The target was an antiterminator Q family protein from Aeromonadaceae, or possibly one domain of it. Its binding site combined a tyrosine-rich helical surface with an adjoining proline-containing loop, and the binder was a 117-residue nanobody. All structures and binding effects described here were computed rather than measured.

Target sequence: MNVKHLLQNWGNWSRCRIGTEYPPVALGMVDAVRWSQNSLDLTFTDEIALAVDRSVAELKNFEGEGRNLHYLLKHYYVSCYSCRYLSEVYNCRPDRISRELARAEMWVAARLHSDPLVRVA

Starting nanobody sequence: EVQLVESGGGLVQPGGSLRLSCAASGGTSRISEMGWFRQAPGKEREFVAAILFEIGGTAYADSVKGRFTISADNSKNTAYLQMNSLKPEDTAVYYCAKRSNFYSADWGQGTLVTVSS

Modelled complex:
């Protein structure tokens, strides 16, 4: 299971706990396809979800851009904001959002690789 | 318990200006973003503008870019919407929303803006 898939399941898991209280989709704000996703893999347990959640939270503690990467993961996977919206609020091009998202994903993958409860190939 | 208080709506002629305010009161929670949405009669609620406090970033709907400006006073947990060059198509109930976490939003009661000659 790759880290993108783990983070998708983690985002779905996070939203399932609180219901559908997010604002309605406005033009370019929320990716409606990802927002409607609520399924979890059969192997995605609460224990795995909490391990992913902890790894994402640890990004806030790192110097430099770790705090921004933490918020980017939450905005993308939990809030399901579109890359267009994210590029506007972060004041950068959409390809920069994709690269920063990939950096955050790689960090989480590296963190989870050392966790005996979760294995990321 | 956080309350959102909207103000500044009213009747204005085309080409006029209004400034909406949205103050979050009664809470000590961190606010991560505030935004404005609007709903015209018979239409779906649509996004107008948002500001993300922790990064200071703003976003606008295409229909209001260049005419509307969102700003904030972080010390007062207040967002403002400056609406210039108003058109009859801007007539709607304007709603303020805030998010103090990534899972939920709180909504105000709405303020009516009417643009007519």
């Amino acid at each position: 299971m790759n880290v993108k898939h783990l983070l998708q399941n983690w985002g779905n898991w996070s939203r399932c706990r609180i219901g559908t209280e997010y604002p309605p989709v406005a033009l370019g704000m929320v990716d409606a396809v990802r927002w409607s996703q609520n399924s979890l893999d059969l192997t995605f347990t609460d224990e795995i979800a909490l391990a992913v959640d902890r790894s994402v939270a640890e990004l806030k503690n790192f110097e430099g851009e770790g705090r921004n990467l933490h918020y980017l993961l939450k905005h993308y996977y939990v809030s399901c904001y579109s890359c267009r919206y994210l590029s506007e609020v972060y004041n950068c091009r959409p390809d920069r959002i994709s690269r920063e998202l990939a950096r955050a994903e790689m960090w989480v993958a590296a963190r989870l690789h050392s966790d005996p409860l979760v294995r990321v190939a | 318990e956080v309350q959102l208080v909207e103000s500044g709506g009213g009747l204005v002629q085309p080409g006029g200006s209004l400034r909406l305010s949205c103050a979050a009161s009664g809470g000590t929670s961190r606010i991560s973003e505030m935004g404005w949405f609007r709903q015209a009669p018979g239409k779906e609620r649509e996004f107008v503008a948002a500001i993300l406090f922790e990064i200071g970033g703003t976003a606008y709907a295409d229909s209001v870019k260049g005419r509307f400006t969102i700003s904030a006073d972080n010390s007062k947990n207040t967002a403002y919407l400056q609406m210039n060059s108003l058109k009859p198509e801007d007539t709607a109930v304007y709603y303020c929303a805030k998010r103090s976490n990534f899972y939920s939003a709180d909504w105000g009661q709405g303020t009516l803006v009417t643009v007519s000659s």

Residues are numbered sequentially along each chain, not by an antibody scheme. All substitutions were made in the binder, each candidate being built on and compared with the current lead, initially the starting nanobody. Substitutions were carried forward only when a candidate became the lead.

## Candidate 1

The Gly57→Val/Ala59→Met/Phe102→Tyr variant was predicted to bind less avidly than the current lead. In CDR2, Gly57 had grazed target Val89 and Ala59 had rested against target Tyr85 and Glu88, while Phe102 in CDR3 had met target Tyr71, Lys74 and His75. All three side chains grew, possibly crowding the interface, but no reliable complex emerged to show where.

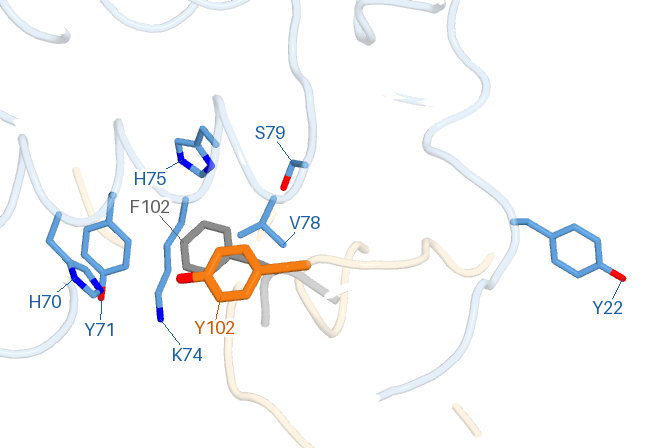
Phe102→Tyr near target Tyr71, Lys74 and His75, with the old side chain gray, the new one orange and target residues blue. Each close-up shows one of several predicted models, with close polar atoms joined by dashes; the discussion ignores those that don't recur across predictions.

## Candidate 2

Gly57→Pro/Arg99→Lys decreased the predicted affinity. Arg99 in CDR3 had lain against target Tyr22 and hydrogen-bonded to target Ser79 and Tyr81. Lysine kept the charge with fewer donor groups, while proline constrained the CDR2 backbone. The binder's placement became uncertain, and neither substitution could be singled out.

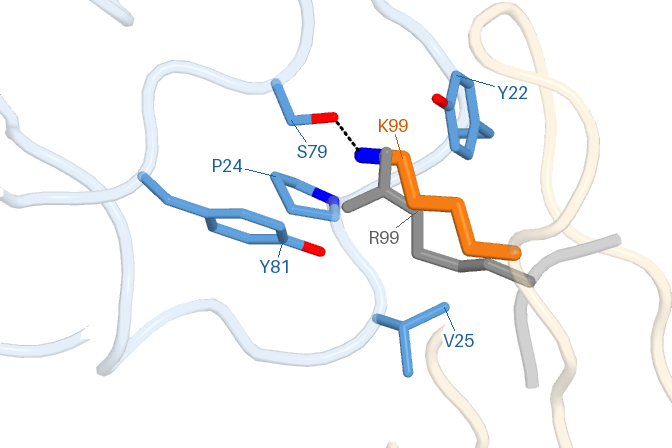
Arg99→Lys near target Tyr22, Ser79 and Tyr81.

## Candidate 3

Ala50→Leu/Arg99→Glu/Tyr103→Glu was predicted to be detrimental to binding. Leucine added bulk where CDR2 skimmed target Tyr85. The glutamates reversed the charge at position 99 and removed the CDR3 ring that had covered target Ser14, Ile18 and Val78. Any of these might explain why no convincing complex formed.

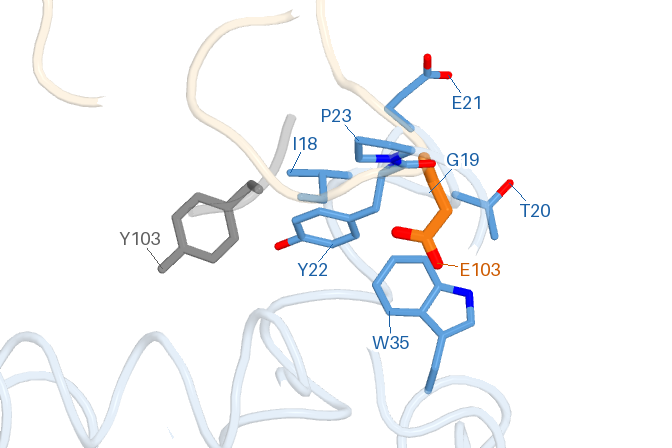
Tyr103→Glu near target Ile18, Thr20 and Tyr22.

## Candidate 4

With Arg30→Phe/Gly57→Lys/Ser104→Thr, predicted binding weakened. Arg30 in CDR1 had sat near the like charges of target Lys60 and Arg67, and Ser104 in CDR3 had lacked a stable partner. Any relief of repulsion may have been outweighed by the phenyl ring or by a long lysine beside target Val89; the new contacts could not be resolved.

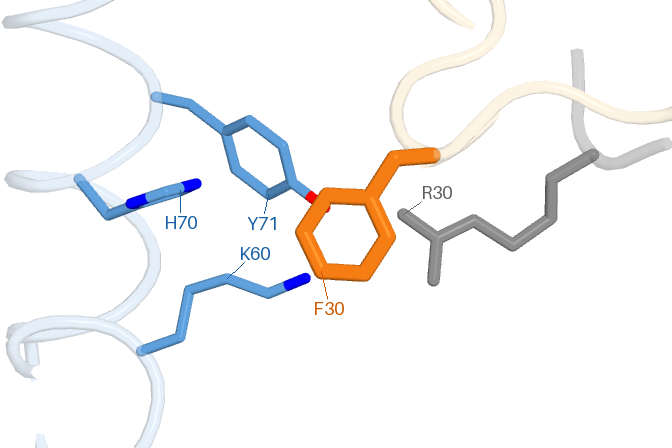
Arg30→Phe near target Lys60, His70 and Tyr71.

## Candidate 5

The Glu33→Phe/Ile55→Leu variant was expected to bind less avidly than the current lead. Phenylalanine could not reproduce the hydrogen bond from Glu33 in CDR1 to target Tyr81, and leucine reshaped the CDR2 side chain that had fitted against target Val89 and Tyr90. Either could have contributed to the poorly defined complex.

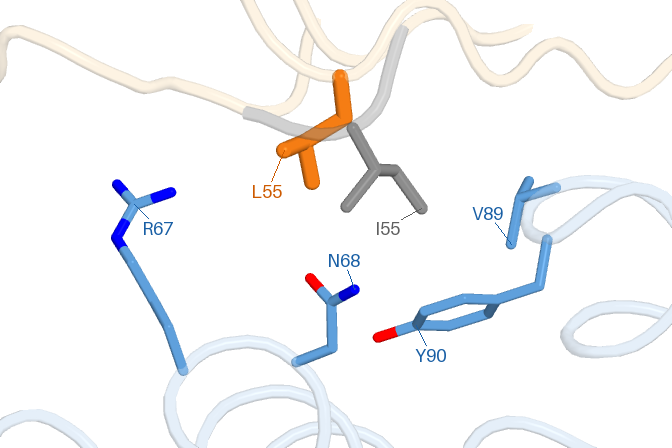
Ile55→Leu near target Val89 and Tyr90.

## Candidate 6

Glu54→Tyr/Ala59→Met/Ala105→Ile lowered the computed affinity. Glu54 in CDR2 had formed a salt bridge with target Arg67 and both touched and hydrogen-bonded to target Tyr71, whereas Ala105 in CDR3 had made no persistent contact. Loss of the charge or crowding by Met59 was plausible, but no dependable structure was available to distinguish them.

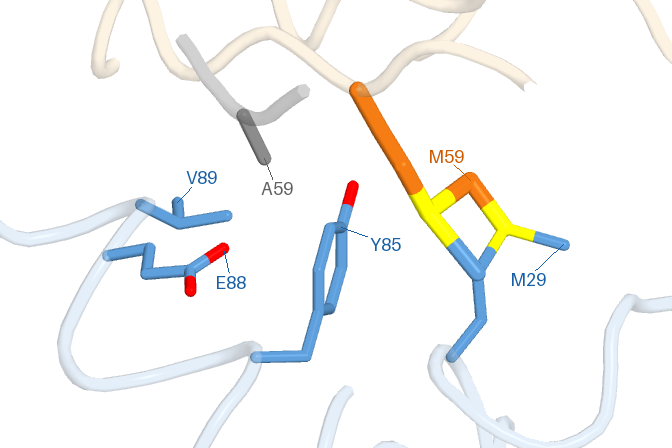
Ala59→Met near target Met29, Tyr85 and Glu88.

## Candidate 7

Applied to the current lead, Glu54→Asp/Ile55→Tyr was predicted to impair binding. Aspartate retained the charge but had less reach toward target Arg67 and Tyr71, and tyrosine may have been too large for the space beside target Val89 and Tyr90. The variant found no well-defined position on the target.

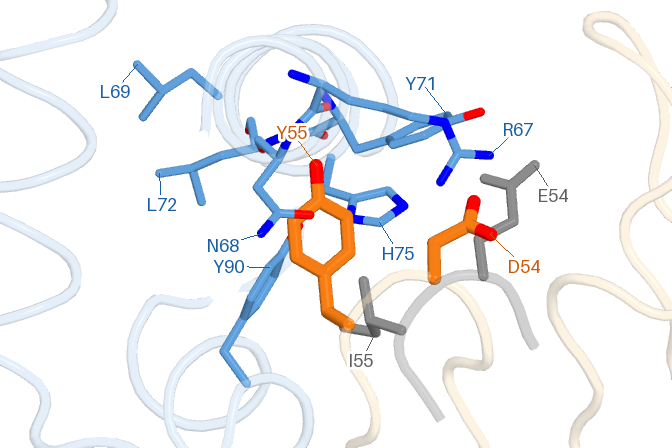
Glu54→Asp/Ile55→Tyr near target Arg67, Tyr71 and Tyr90.

## Candidate 8

With Gly57→Met alone, modelled binding weakened. The slight contact of glycine with target Val89 gave way to an uncertain binding mode. This suggested that the position either lacked room for a long side chain or needed the backbone freedom of glycine.

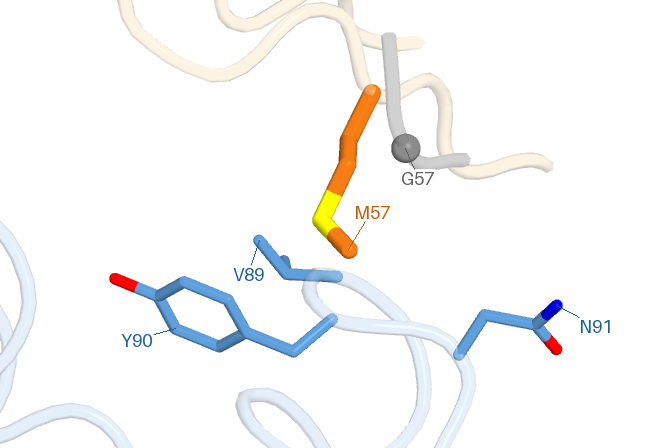
Gly57→Met near target Val89, Tyr90 and Asn91.

## Candidate 9

The Gly57→Val variant was predicted to bind less avidly than the current lead. Although shorter than methionine, the β-branched valine also failed to yield a credible complex beside target Val89. This substitution could therefore have sufficed for the outcome of candidate 1.

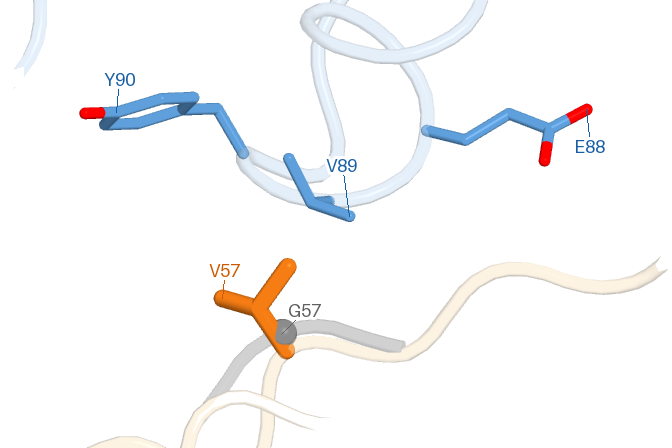
Gly57→Val near target Glu88, Val89 and Tyr90.

## Candidate 10

Gly57→Leu decreased the predicted affinity and left the binder's orientation unresolved. Leucine branches farther from the backbone than valine, so β-branching alone did not explain the pattern. Every replacement tried was consistent with a need for glycine's small size or flexibility next to target Val89.

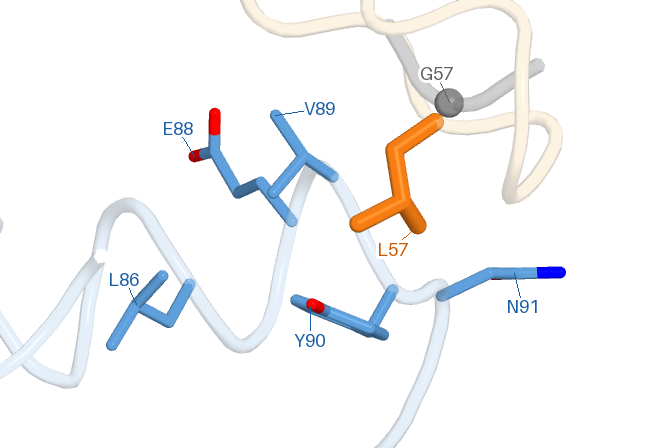
Gly57→Leu near target Glu88, Val89 and Tyr90.

## Candidate 11

Ile55→Leu/Thr58→Ser/Phe102→Trp was predicted to be detrimental to binding. Besides reshaping position 55, it trimmed a CDR2 residue that had brushed target Glu88 and Val89, and enlarged the ring facing target Tyr71, Lys74 and His75. No trustworthy complex resulted, and the individual effects could not be separated.

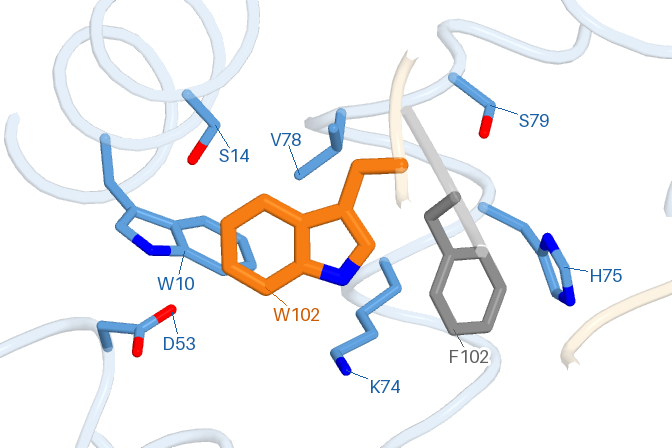
Phe102→Trp near target Lys74, His75 and Val78.

## Candidate 12

With Phe102→Asp, predicted binding improved greatly, and this candidate became the current lead. The ring's contacts with target Tyr71, Lys74 and His75 disappeared, and aspartate only grazed target Ile18, so its own contacts did not explain the gain. Elsewhere, binder Leu52 reached target Tyr85, while binder Glu54 stayed against target Tyr71 without its salt bridge. Exchanging a bulky ring for a small, charged group may have let the loops settle more favorably.

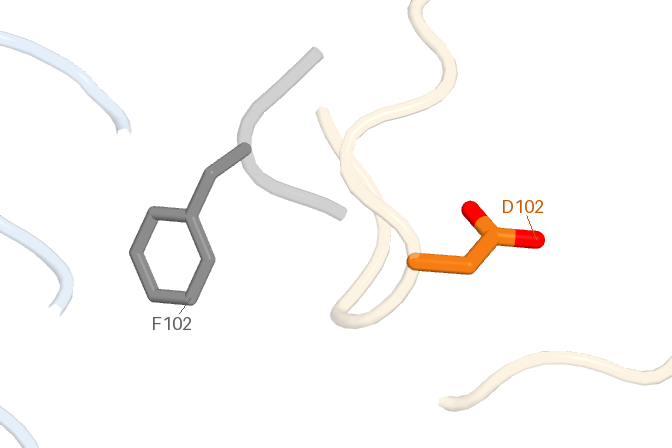
Phe102→Asp, with no target residue near enough to be drawn.

## Candidate 13

The Leu52→Tyr/Glu54→Phe/Thr58→Asn variant was expected to bind far less avidly than the current lead. Leu52 had nestled among target His75, Tyr85 and Val89, Glu54 had leaned on target Tyr71, and Thr58 had been peripheral. Together the substitutions may have overfilled the CDR2 interface or buried a hydroxyl unfavorably, although the resulting complex was too uncertain to tell.

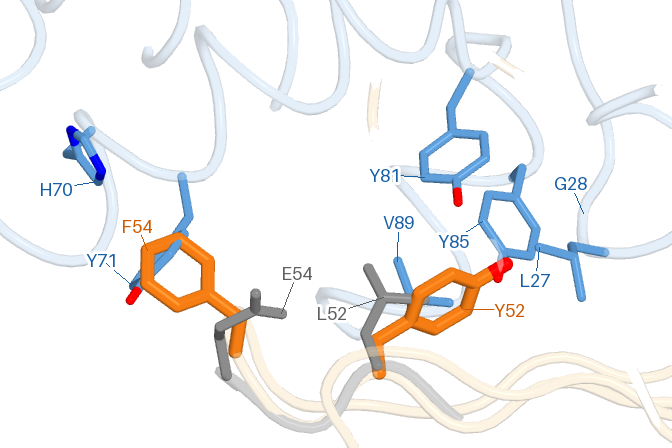
Leu52→Tyr/Glu54→Phe near target Tyr71, Tyr85 and Val89.

## Candidate 14

Ser32→Tyr/Glu54→Arg/Asp102→Ser sharply decreased the predicted affinity, and no reliable arrangement was found. A large ring replaced the CDR1 serine that had skimmed target His75, and the other substitutions made the binder more positive. Repulsion from target Arg67 and Lys74 was one possible cause, and crowding was another.

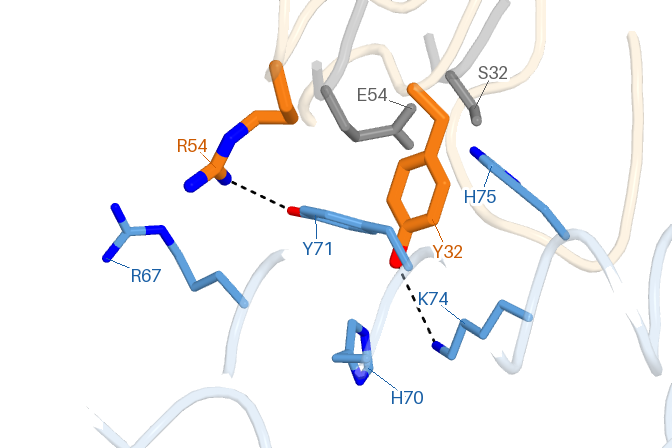
Ser32→Tyr/Glu54→Arg near target Arg67, Tyr71, Lys74 and His75.

## Candidate 15

Ser32→Pro/Glu33→Leu was predicted to be strongly detrimental to binding. In the current lead, Glu33 lay against target Tyr81 and hydrogen-bonded to both it and target Tyr85. Leucine offered no acceptor for these hydroxyls, and proline may have distorted CDR1. The binder could no longer be placed with confidence.

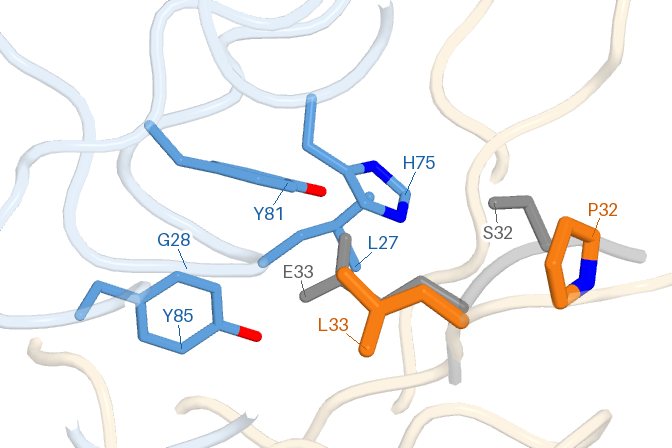
Ser32→Pro/Glu33→Leu near target His75, Tyr81 and Tyr85.

## Candidate 16

With Glu33→Met alone, computed binding weakened markedly, and the complex was again ill-defined. Methionine roughly matched the length of glutamate but lacked its carboxylate. Together with the phenylalanine and leucine variants, this suggested that hydrophobic contact could not replace hydrogen bonding to target Tyr81 and Tyr85.

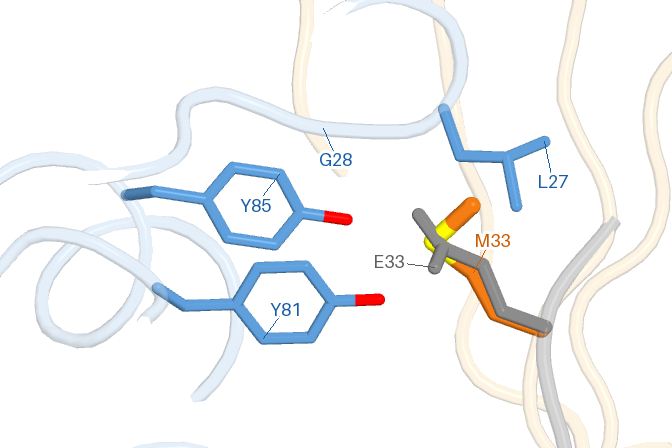
Glu33→Met near target Tyr81 and Tyr85.

## Candidate 17

The Ala59→Pro/Ala97→Pro/Tyr103→Gly variant was predicted to bind far less avidly than the current lead. Tyr103 had spanned target Ile18, Lys74 and Val78 and hydrogen-bonded to that lysine. Glycine removed the side chain entirely, while the prolines may have disrupted the backbone beside target Tyr85 and at the base of CDR3, where Ala97 had no lasting contact. No clear binding mode remained to apportion the loss.

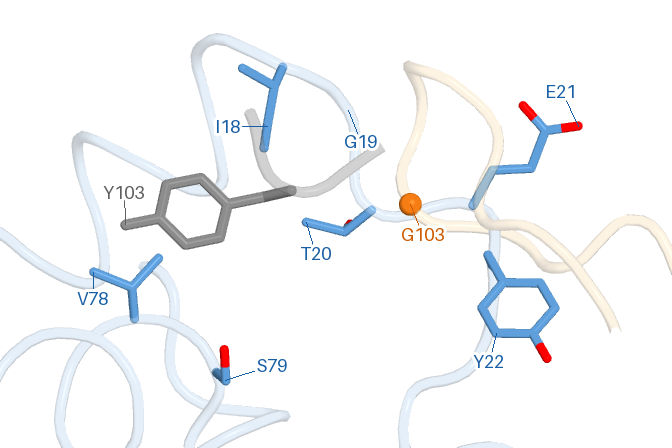
Tyr103→Gly near target Ile18, Thr20 and Val78.

## Candidate 18

Arg30→Ser/Leu52→Phe/Arg99→Lys increased the predicted affinity, and all three substitutions were carried forward. Phe52 kept leucine's contacts with target His75, Tyr85 and Val89 and added target Tyr81, plausibly filling this aromatic patch more completely. Lys99 hydrogen-bonded to target Tyr81, whereas arginine had bonded to target Ser79 and touched target Pro24. Neither residue at position 30 engaged the target consistently, and framework Phe47 gained contact with target Tyr85. No substitution could be credited alone, but Lys99, also present in candidate 2, was evidently tolerated here.

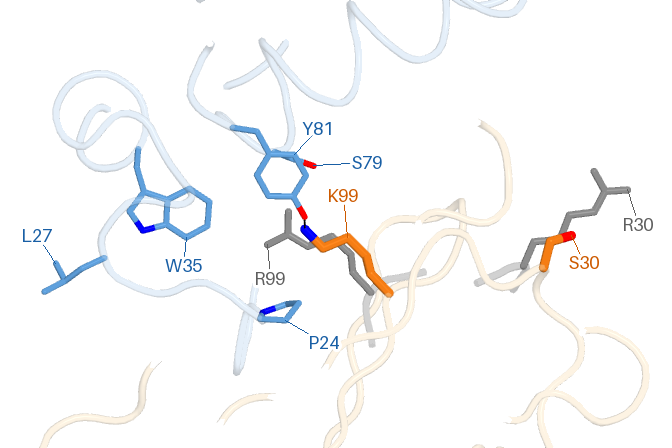
Arg30→Ser/Arg99→Lys, with target Pro24, Ser79 and Tyr81.

## Candidate 19

Ala97→Trp/Ala105→Ile was predicted to benefit binding, and this candidate became the current lead. Ala97 had made no regular contact, and Ala105 had only brushed target Tyr22. Both new CDR3 side chains settled against target Pro24, and Ile105 also met target Glu21, forming a backbone hydrogen bond. Binder Phe47 exchanged target Tyr85 for Val25, and binder Tyr103 reached target Thr20. Fuller hydrophobic coverage of the target loop probably explained the joint gain, suggesting that Ile105 need not have been the liability in candidate 6.

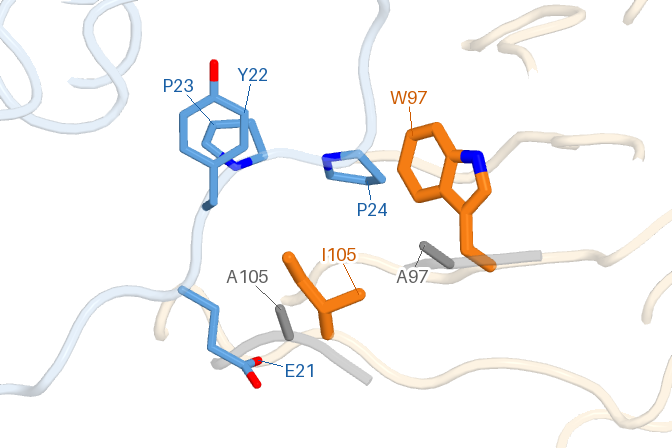
Ala97→Trp/Ala105→Ile near target Glu21, Tyr22, Pro23 and Pro24.

## Final design and interface preferences

Candidate 19 was the best design overall, carrying Arg30→Ser/Leu52→Phe/Ala97→Trp/Arg99→Lys/Phe102→Asp/Ala105→Ile. It was predicted to bind far better than the starting nanobody, through a confidently modelled interface.

Final nanobody sequence: EVQLVESGGGLVQPGGSLRLSCAASGGTSSISEMGWFRQAPGKEREFVAAIFFEIGGTAYADSVKGRFTISADNSKNTAYLQMNSLKPEDTAVYYCWKKSNDYSIDWGQGTLVTVSS

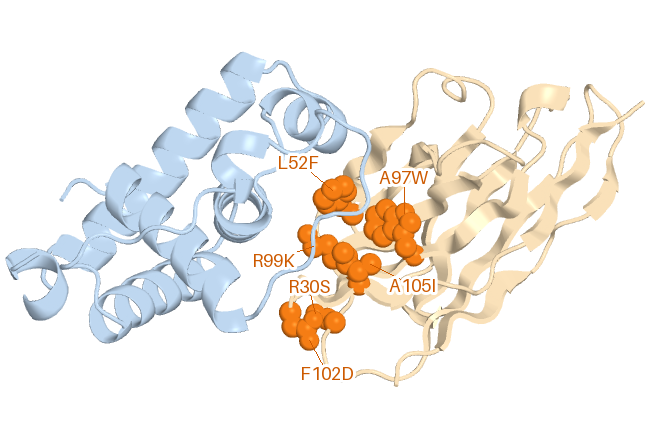
The final complex, with the target pale blue, the binder pale orange and side chains differing from the start as orange spheres.

On the target helices, the predictions favored hydrophobic side chains of fitting size: binder Phe52 among target His75, Tyr81, Tyr85 and Val89, binder Ile55 against target Tyr71 and Tyr90, and binder Tyr103 across target Ile18, Lys74 and Val78. On the target loop, they favored large nonpolar residues, with binder Trp97 and Ile105 joining framework Phe37 and Trp107 around target Pro24, and binder Phe47 covering target Val25, Ala26 and Met29.

The favored polar contacts were hydrogen bonds from binder Glu33 to target Tyr81 and from binder Lys99 to target Ser79 and Tyr81. Binder Glu54 remained beside target Arg67 and Tyr71, and binder Lys65 formed a salt bridge with target Glu88.

The predictions argued most directly against replacing binder Gly57, placing a hydrophobic residue at binder position 33, or keeping phenylalanine rather than aspartate at position 102. Altering binder Glu54 or Ile55, replacing Ala59 with methionine or proline, and removing the Tyr103 ring were also disfavored, although only in combination with other substitutions.